The starting design was a 63-residue helical minibinder, modelled against a beta-lactamase superfamily domain-containing protein from Flavobacteriales.

Target: MRLLFTMLLLCLSFTMKAQDTTITAKFIGNCGLYLTDGHSHLYIDFPYKSGAHKYMEYDAGELDSIQENAIFLFTHHHSDHYSRKLMRKTKQAKGGKVFGNWNAGELDSLKETFTIEAIKTSHRFSMKHYSYVVTWHGKRFYFSGDTASTKEVSTLENIDWAFINPWLFMKLQRERIKIDTDFYALYHFYPTQVLPEEKPDNVFFLMNQGEQLILHKKEEESAEK

Starting binder: MSKLIEKFEERLKAFEKSGENDPFEAWLMMMFFLDENSDSISPEEIPEISEIFKEFMKERFGR

The predicted pose of the binder on its target:
Amino acid sequence: MRLLFTMLLLCLSFTMKAQDTTITAKFIGNCGLYLTDGHSHLYIDFPYKSGAHKYMEYDAGELDSIQENAIFLFTHHHSDHYSRKLMRKTKQAKGGKVFGNWNAGELDSLKETFTIEAIKTSHRFSMKHYSYVVTWHGKRFYFSGDTASTKEVSTLENIDWAFINPWLFMKLQRERIKIDTDFYALYHFYPTQVLPEEKPDNVFFLMNQGEQLILHKKEEESAEK
Amino acid sequence: MSKLIEKFEERLKAFEKSGENDPFEAWLMMMFFLDENSDSISPEEIPEISEIFKEFMKERFGR
Repeated sequence: MRLLFTMLLLCLSFTMKAQDTTITAKFIGNCGLYLTDGHSHLYIDFPYKSGAHKYMEYDAGELDSIQENAIFLFTHHHSDHYSRKLMRKTKQAKGGKVFGNWNAGELDSLKETFTIEAIKTSHRFSMKHYSYVVTWHGKRFYFSGDTASTKEVSTLENIDWAFINPWLFMKLQRERIKIDTDFYALYHFYPTQVLPEEKPDNVFFLMNQGEQLILHKKEEESAEK
Repeated sequence: MSKLIEKFEERLKAFEKSGENDPFEAWLMMMFFLDENSDSISPEEIPEISEIFKEFMKERFGR
């Protein structure tokens, strides 16, 4: 006699509790950003040379500020974003790890700290370009690099901060594409470019090397008066 | 005056005639112009466009 058994679907909810901590970003020029929670250190691109377009170059003091065992993540190999020689010297002096299009399959090695999704995107005159979504402490950060393609970013969900070059931002506006992000931080401006005095409240402009954003503020304990 | 600068000045006149009163829309118009001409614009022309735009914003929106 075979009994009809009712499958009780036990949904084992593995709730991964995100550690609530403050996350800051420092703008170091061009698409270069330094993110930290006070314990781990993430660089996304590093402005090495301006080239013919006169983009921003790194501040010399930024090299001295590089933390031990930092993680470097690169969108592509153009010199206004990356230098192999500089990264080799940095690893020798400070340790750490360097990731880019050549080793994006190794990003899962960082999963104890960051979940990083590498999104292959197009960029003019680049054979391989990646945009990234970094999940850190339950917050999601998008980094466009230099892509102007709206297709990939338009499919993303629940982004807290989108770091977007101005050409991609402009194309999203022209095409009336609304992406799922709480905030925009625009970067990769010409140093001489005019910024608007008035703007949407959730749009920020990164023009001043060394300026900081609070991407997430740790929830305060019981109110103090 | 470069041909590109003349094009930008024509774009500013068209924006003024549109009656748009939002300064952010004016900035977006400049960004659309830069994108449309990205293959032909030189780095030296960016400061010139920026200065012309600043004067337009001052006259149009009263800084």

The binder's second helix laid Phe24, Trp27, Met31 and Phe32 across a largely hydrophobic target surface that included Phe169, Met170 and Pro196. Its third helix followed the target loop around Tyr190 and Val194, while salt bridges reached the target's Arg124, Arg174 and Glu197. Each mutant was made from the running best, initially this design. All structures and shifts in binding were computed, and none was confirmed by measurement.

## L28P

L28P, in the second helix, was predicted to destabilize the complex. Leu28 had only grazed the target's Phe169 and Gln173, and the mutant could not be placed reliably. Proline lacks the backbone hydrogen that a helix needs, so a distorted helix seemed the likely cause.

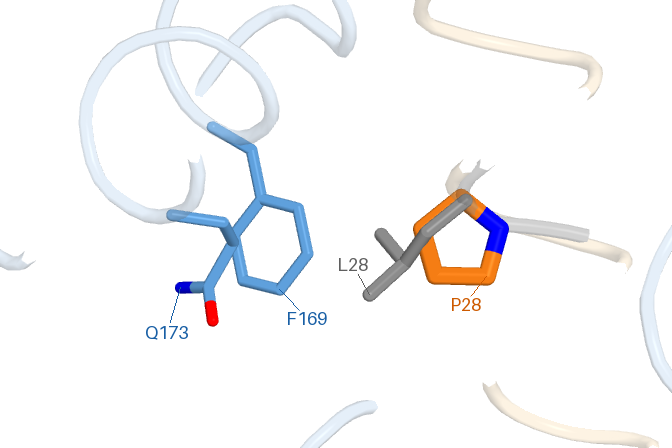
L28P beside target Phe169 and Gln173, with the old side chain gray, the new one orange and target residues blue. Only one of the repeated predictions is pictured each time, with dashes for its possible hydrogen bonds; the description keeps to bonds found in a majority of the models.

## P47N

In the third helix, P47N was predicted to be tolerated. Pro47 had rested against the target's Thr192, which asparagine only brushed, suggesting that this contact mattered little.

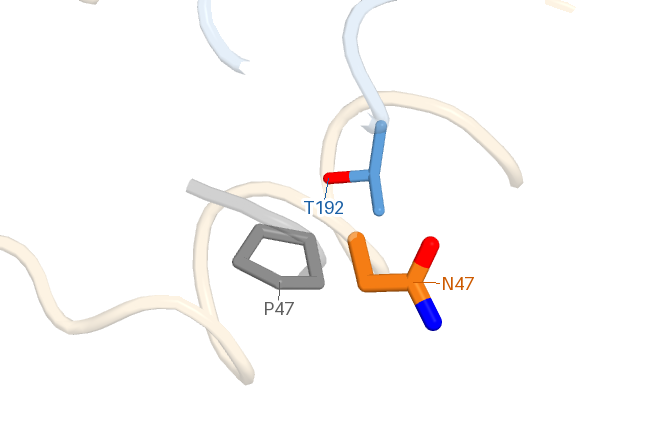
P47N beside target Thr192.

## K54L

Predicted affinity stayed about level with K54L. The binder's Lys54, also in the third helix, had leaned on the target's Val194. Leucine might have supplied similar hydrocarbon packing, but the mutant's placement was too uncertain to tell.

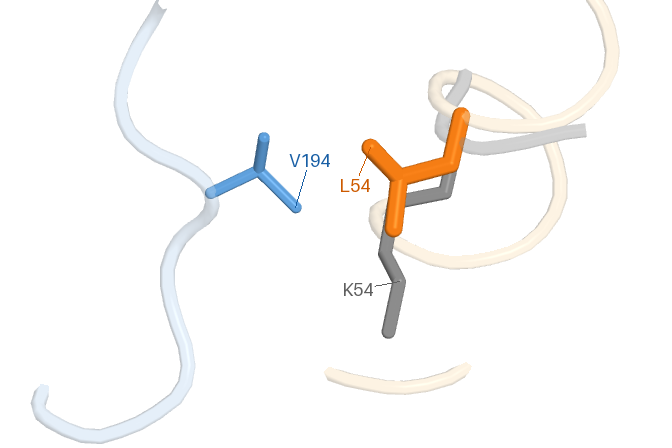
K54L next to target Val194.

## F32L

The second-helix change F32L left predicted affinity essentially unchanged. Phe32 had packed against the target's Met170 and Arg174. The aromatic ring appeared dispensable, although no dependable model showed how leucine sat.

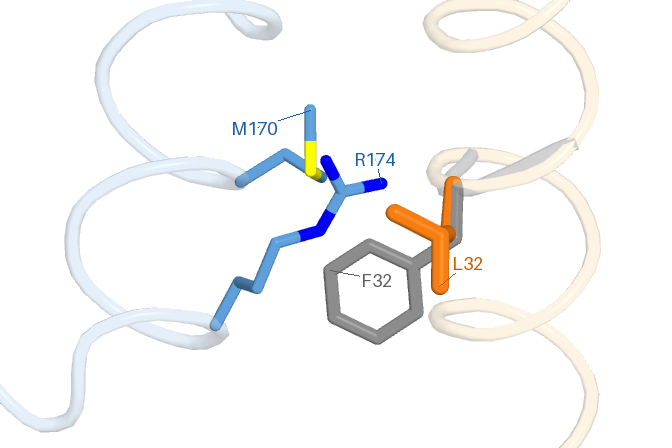
F32L with target Met170 and Arg174.

## E36S

E36S, further along that helix, was predicted to be tolerated. Glu36 had formed a salt bridge with the target's Arg174, whereas serine made no lasting contact. The binder's Asp35, another partner of that arginine, may have sufficed here.

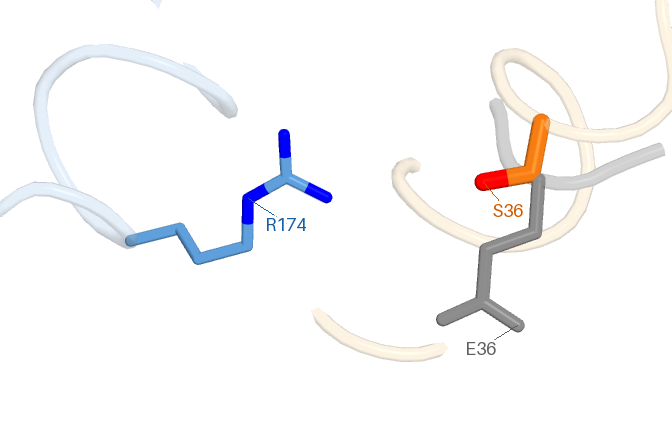
E36S near target Arg174.

## D35N

With D35N next door, predicted affinity hardly moved. Asparagine kept aspartate's packing against the target's Trp167 but gave up the Met170 contact and the Arg174 salt bridge. In this design, either of the neighboring acids seemed expendable on its own.

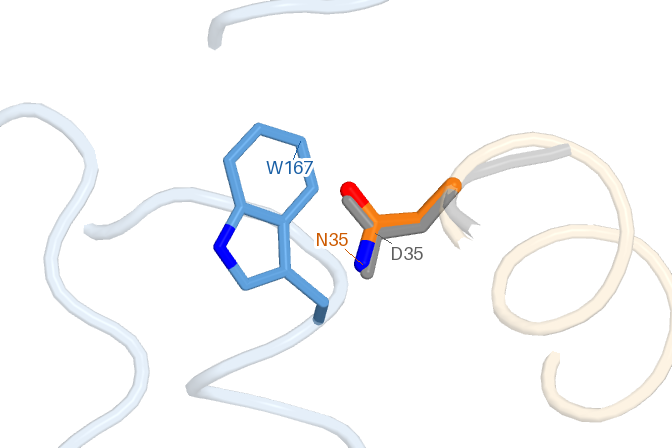
D35N against target Trp167.

## I46V

Trimming the third helix's Ile46 with I46V was predicted to be neutral. Both branched side chains packed against the target's Tyr190, so the extra carbon apparently added little. The starting design remained the running best.

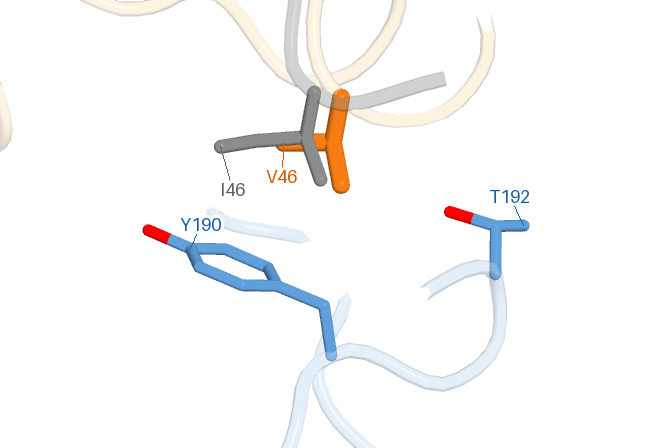
I46V with target Tyr190 and Thr192.

## R63Q

At the binder's C-terminus, R63Q increased predicted affinity greatly. Arg63 had packed against the target's Glu197 and formed a salt bridge with it. Glutamine lost that bridge but hydrogen-bonded to the target backbone at Leu195 and Glu197, while lying against Pro196 and Glu197.

Elsewhere, the binder's Pro23, Trp27 and Met57 gained contacts with the target's Glu198, Phe169 and Pro196, respectively, although Trp27 lost its hydrogen bond to the backbone of target Val194. A shorter side chain whose amide can both donate and accept hydrogen bonds probably seated the binder more snugly on this loop. The mutant became the running best, carrying R63Q forward.

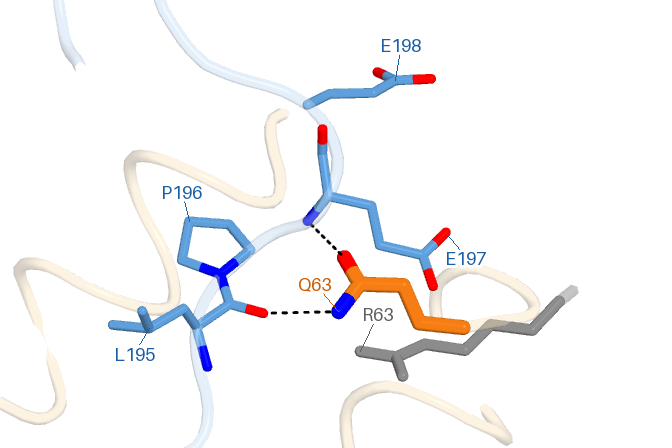
R63Q along target Leu195, Pro196, Glu197 and Glu198.

## L34H

L34H, in the second helix, was predicted to be severely damaging. Leu34 had made no consistent target contact, and histidine reached the target's Tyr190. However, the binder's Asp35 lost its bridge to target Arg174, Met57 left target Pro196, and Gln63 lost its bond to target Leu195. The polar ring may have disturbed the binder's own packing or shifted its seating.

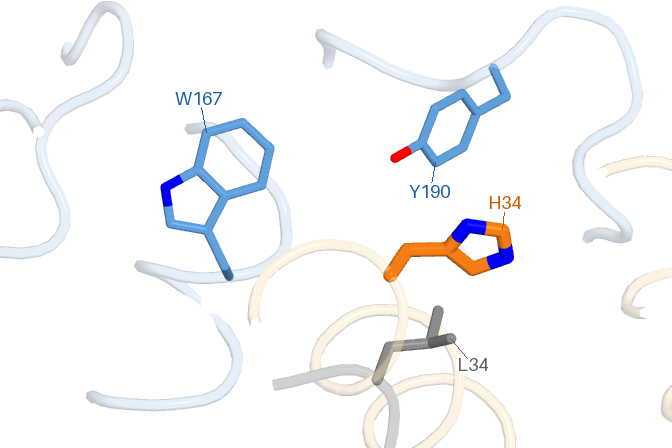
L34H near target Trp167 and Tyr190.

## M31A

Predicted affinity was far lower with M31A. From the middle of the second helix, Met31 had nestled against the target's Pro166, Trp167 and Met170. The mutant had no trustworthy bound arrangement, but alanine was presumably too small to fill that hydrophobic patch.

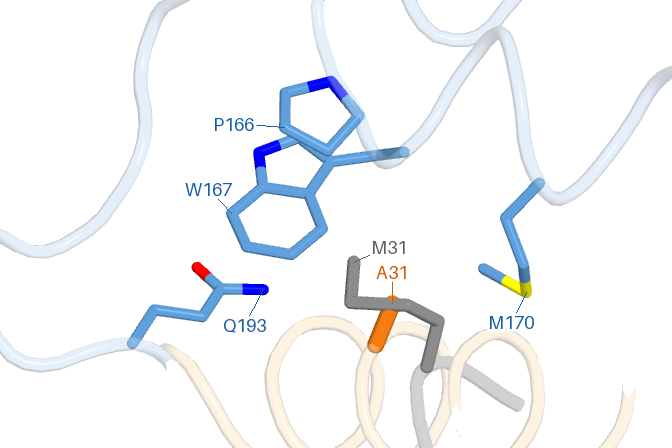
M31A among target Pro166, Trp167, Met170 and Gln193.

## Q63E

Back at the terminus, Q63E was predicted to destabilize the complex strongly. Glutamate only skimmed the target's Glu197, without glutamine's backbone hydrogen bonds. Though similar in shape, its side chain cannot donate such bonds, and its charge was probably unwelcome beside the target's Glu197 and Glu198.

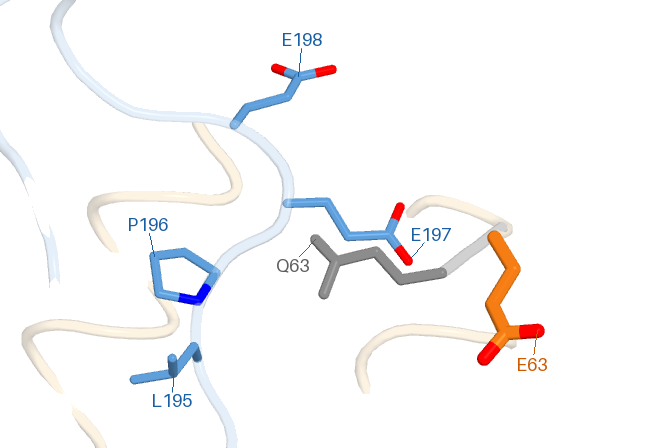
Q63E beside target Leu195, Pro196, Glu197 and Glu198.

## F24N

F24N, early in the second helix, decreased predicted affinity sharply. Phe24 had sat among the target's Phe169, Lys199, Pro200 and Phe205. A small polar amide was unlikely to replace that broad nonpolar contact, though the mutant's position remained unresolved.

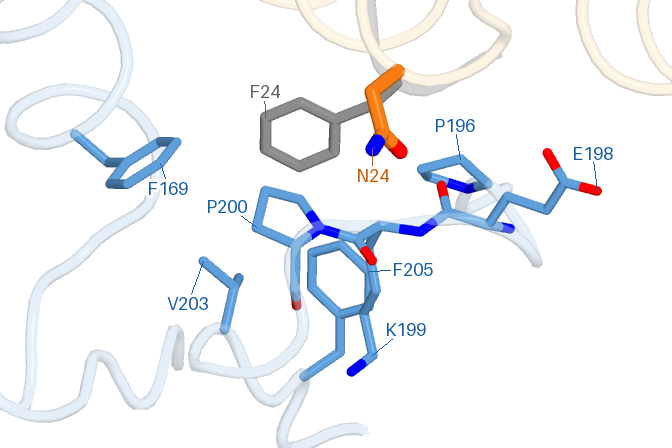
F24N with target residues including Phe169, Lys199, Pro200 and Phe205.

## D39L

In the loop between the second and third helices, D39L was predicted to be highly damaging. Asp39 had formed a salt bridge with the target's Arg124, which leucine scarcely reached. The bridge from binder Asp35 to target Arg174 also disappeared, so lost charge pairing was a plausible cause.

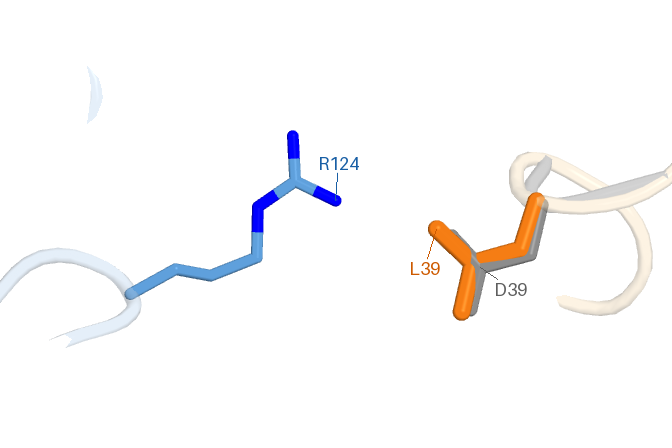
D39L next to target Arg124.

## D35E

D35E gave a much lower predicted affinity. In the running best, Asp35 touched the target's Met170 and bridged to Lys171 and Arg174. Glutamate lay against target Trp167 instead, and the binder's Met57 and Gln63 also lost contacts. Since D35N had shed a bridge harmlessly, the cost may have come from the extra length, or from a greater reliance on Asp35 after R63Q.

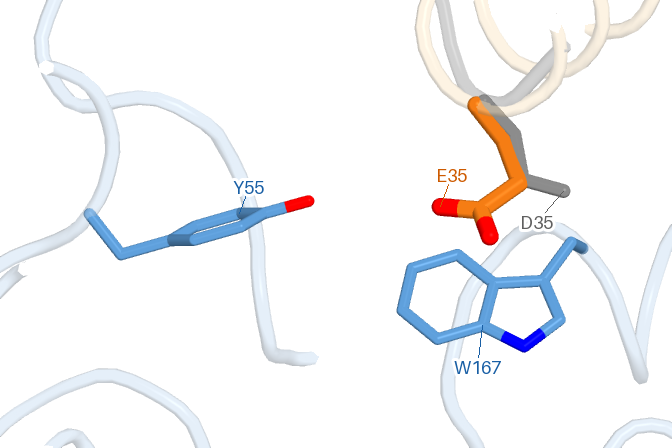
D35E with target Tyr55 and Trp167.

## K54E

K54E was predicted to destabilize the complex substantially. The binder's Lys54 had rested on the target's Val194, and no reliable placement emerged for the mutant. Leucine had been tolerated in the starting design, so adding a negative charge seemed a likelier problem than removing a positive one.

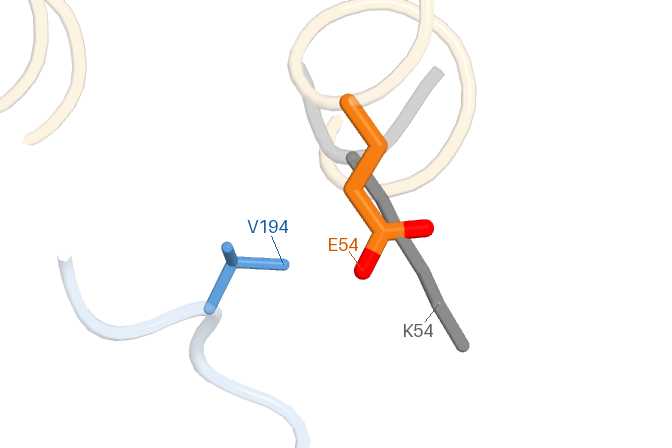
K54E beside target Val194.

## E36S with Gln63 present

Made in the running best, E36S lowered predicted affinity. Serine again gave up the bridge to the target's Arg174, and here the binder's Asp35 lost its bridge too, while Phe24 slipped off target Phe205. Leaving that arginine without either acid might explain why a previously tolerated change now carried a cost.

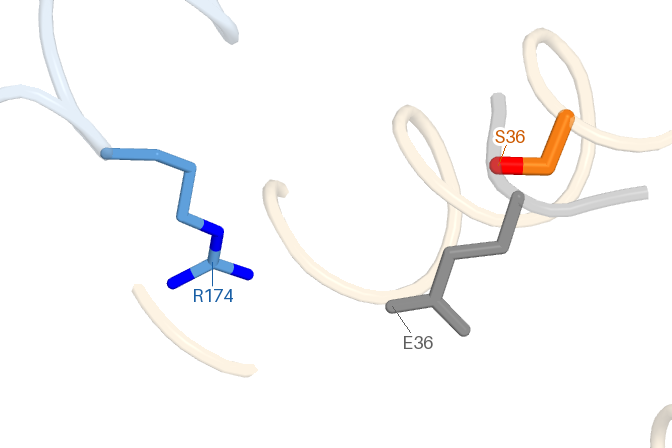
E36S shown with target Arg174.

## S50H

S50H, in the third helix, was predicted to be advantageous. Ser50 had made only glancing contact with the target's Thr192, Gln193 and Val194. Histidine packed against Tyr190, Thr192 and Gln193 and hydrogen-bonded to Thr192, suggesting that a larger polar ring suited this partly polar loop. The binder's Pro43 also met target His53, while binder Phe53 left target Val194. This mutant became the running best.

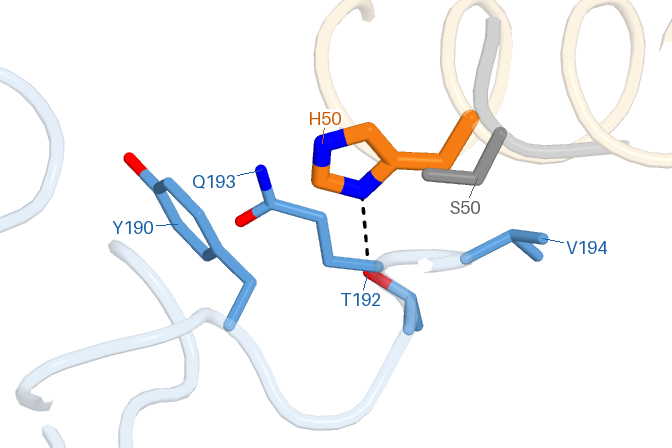
S50H against target Tyr190, Thr192, Gln193 and Val194.

## What the predictions favored

The best design overall combined R63Q and S50H. Its predicted affinity was far higher than the starting design's, and its interface was modelled with confidence.

Final binder: MSKLIEKFEERLKAFEKSGENDPFEAWLMMMFFLDENSDSISPEEIPEIHEIFKEFMKERFGQ

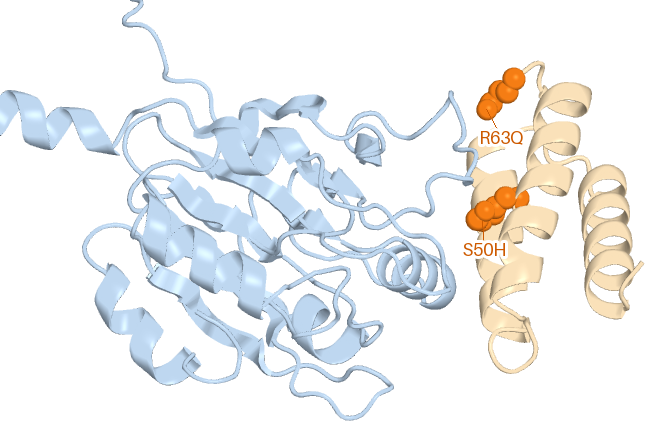
The final complex, with the target pale blue, the binder pale orange, and the changed His50 and Gln63 side chains as orange spheres.

The predictions favored large hydrophobic side chains on the binder's second helix: Phe24 against the target's Phe169 and Phe205, and Met31 against its Pro166, Trp167 and Met170. The binder's Trp27 packed extensively between them, though it was never changed. Along the target loop from Tyr190 to Glu197, they favored side chains that both packed and hydrogen-bonded, namely histidine at binder position 50 and glutamine at 63.

Acids were preferred facing the target's basic residues, with Asp39 for Arg124 and, once Gln63 was present, Asp35 for Lys171 and Arg174. Binder Glu36 was also favored over serine at that stage, although its bridge was absent from the final model.

Binder positions 32, 46 and 47 accepted substitutions, at least in the starting design. The changes predicted to be worth avoiding were proline at 28, small residues at 24 or 31, histidine at 34, leucine at 39, and glutamate at 35, 54 or 63.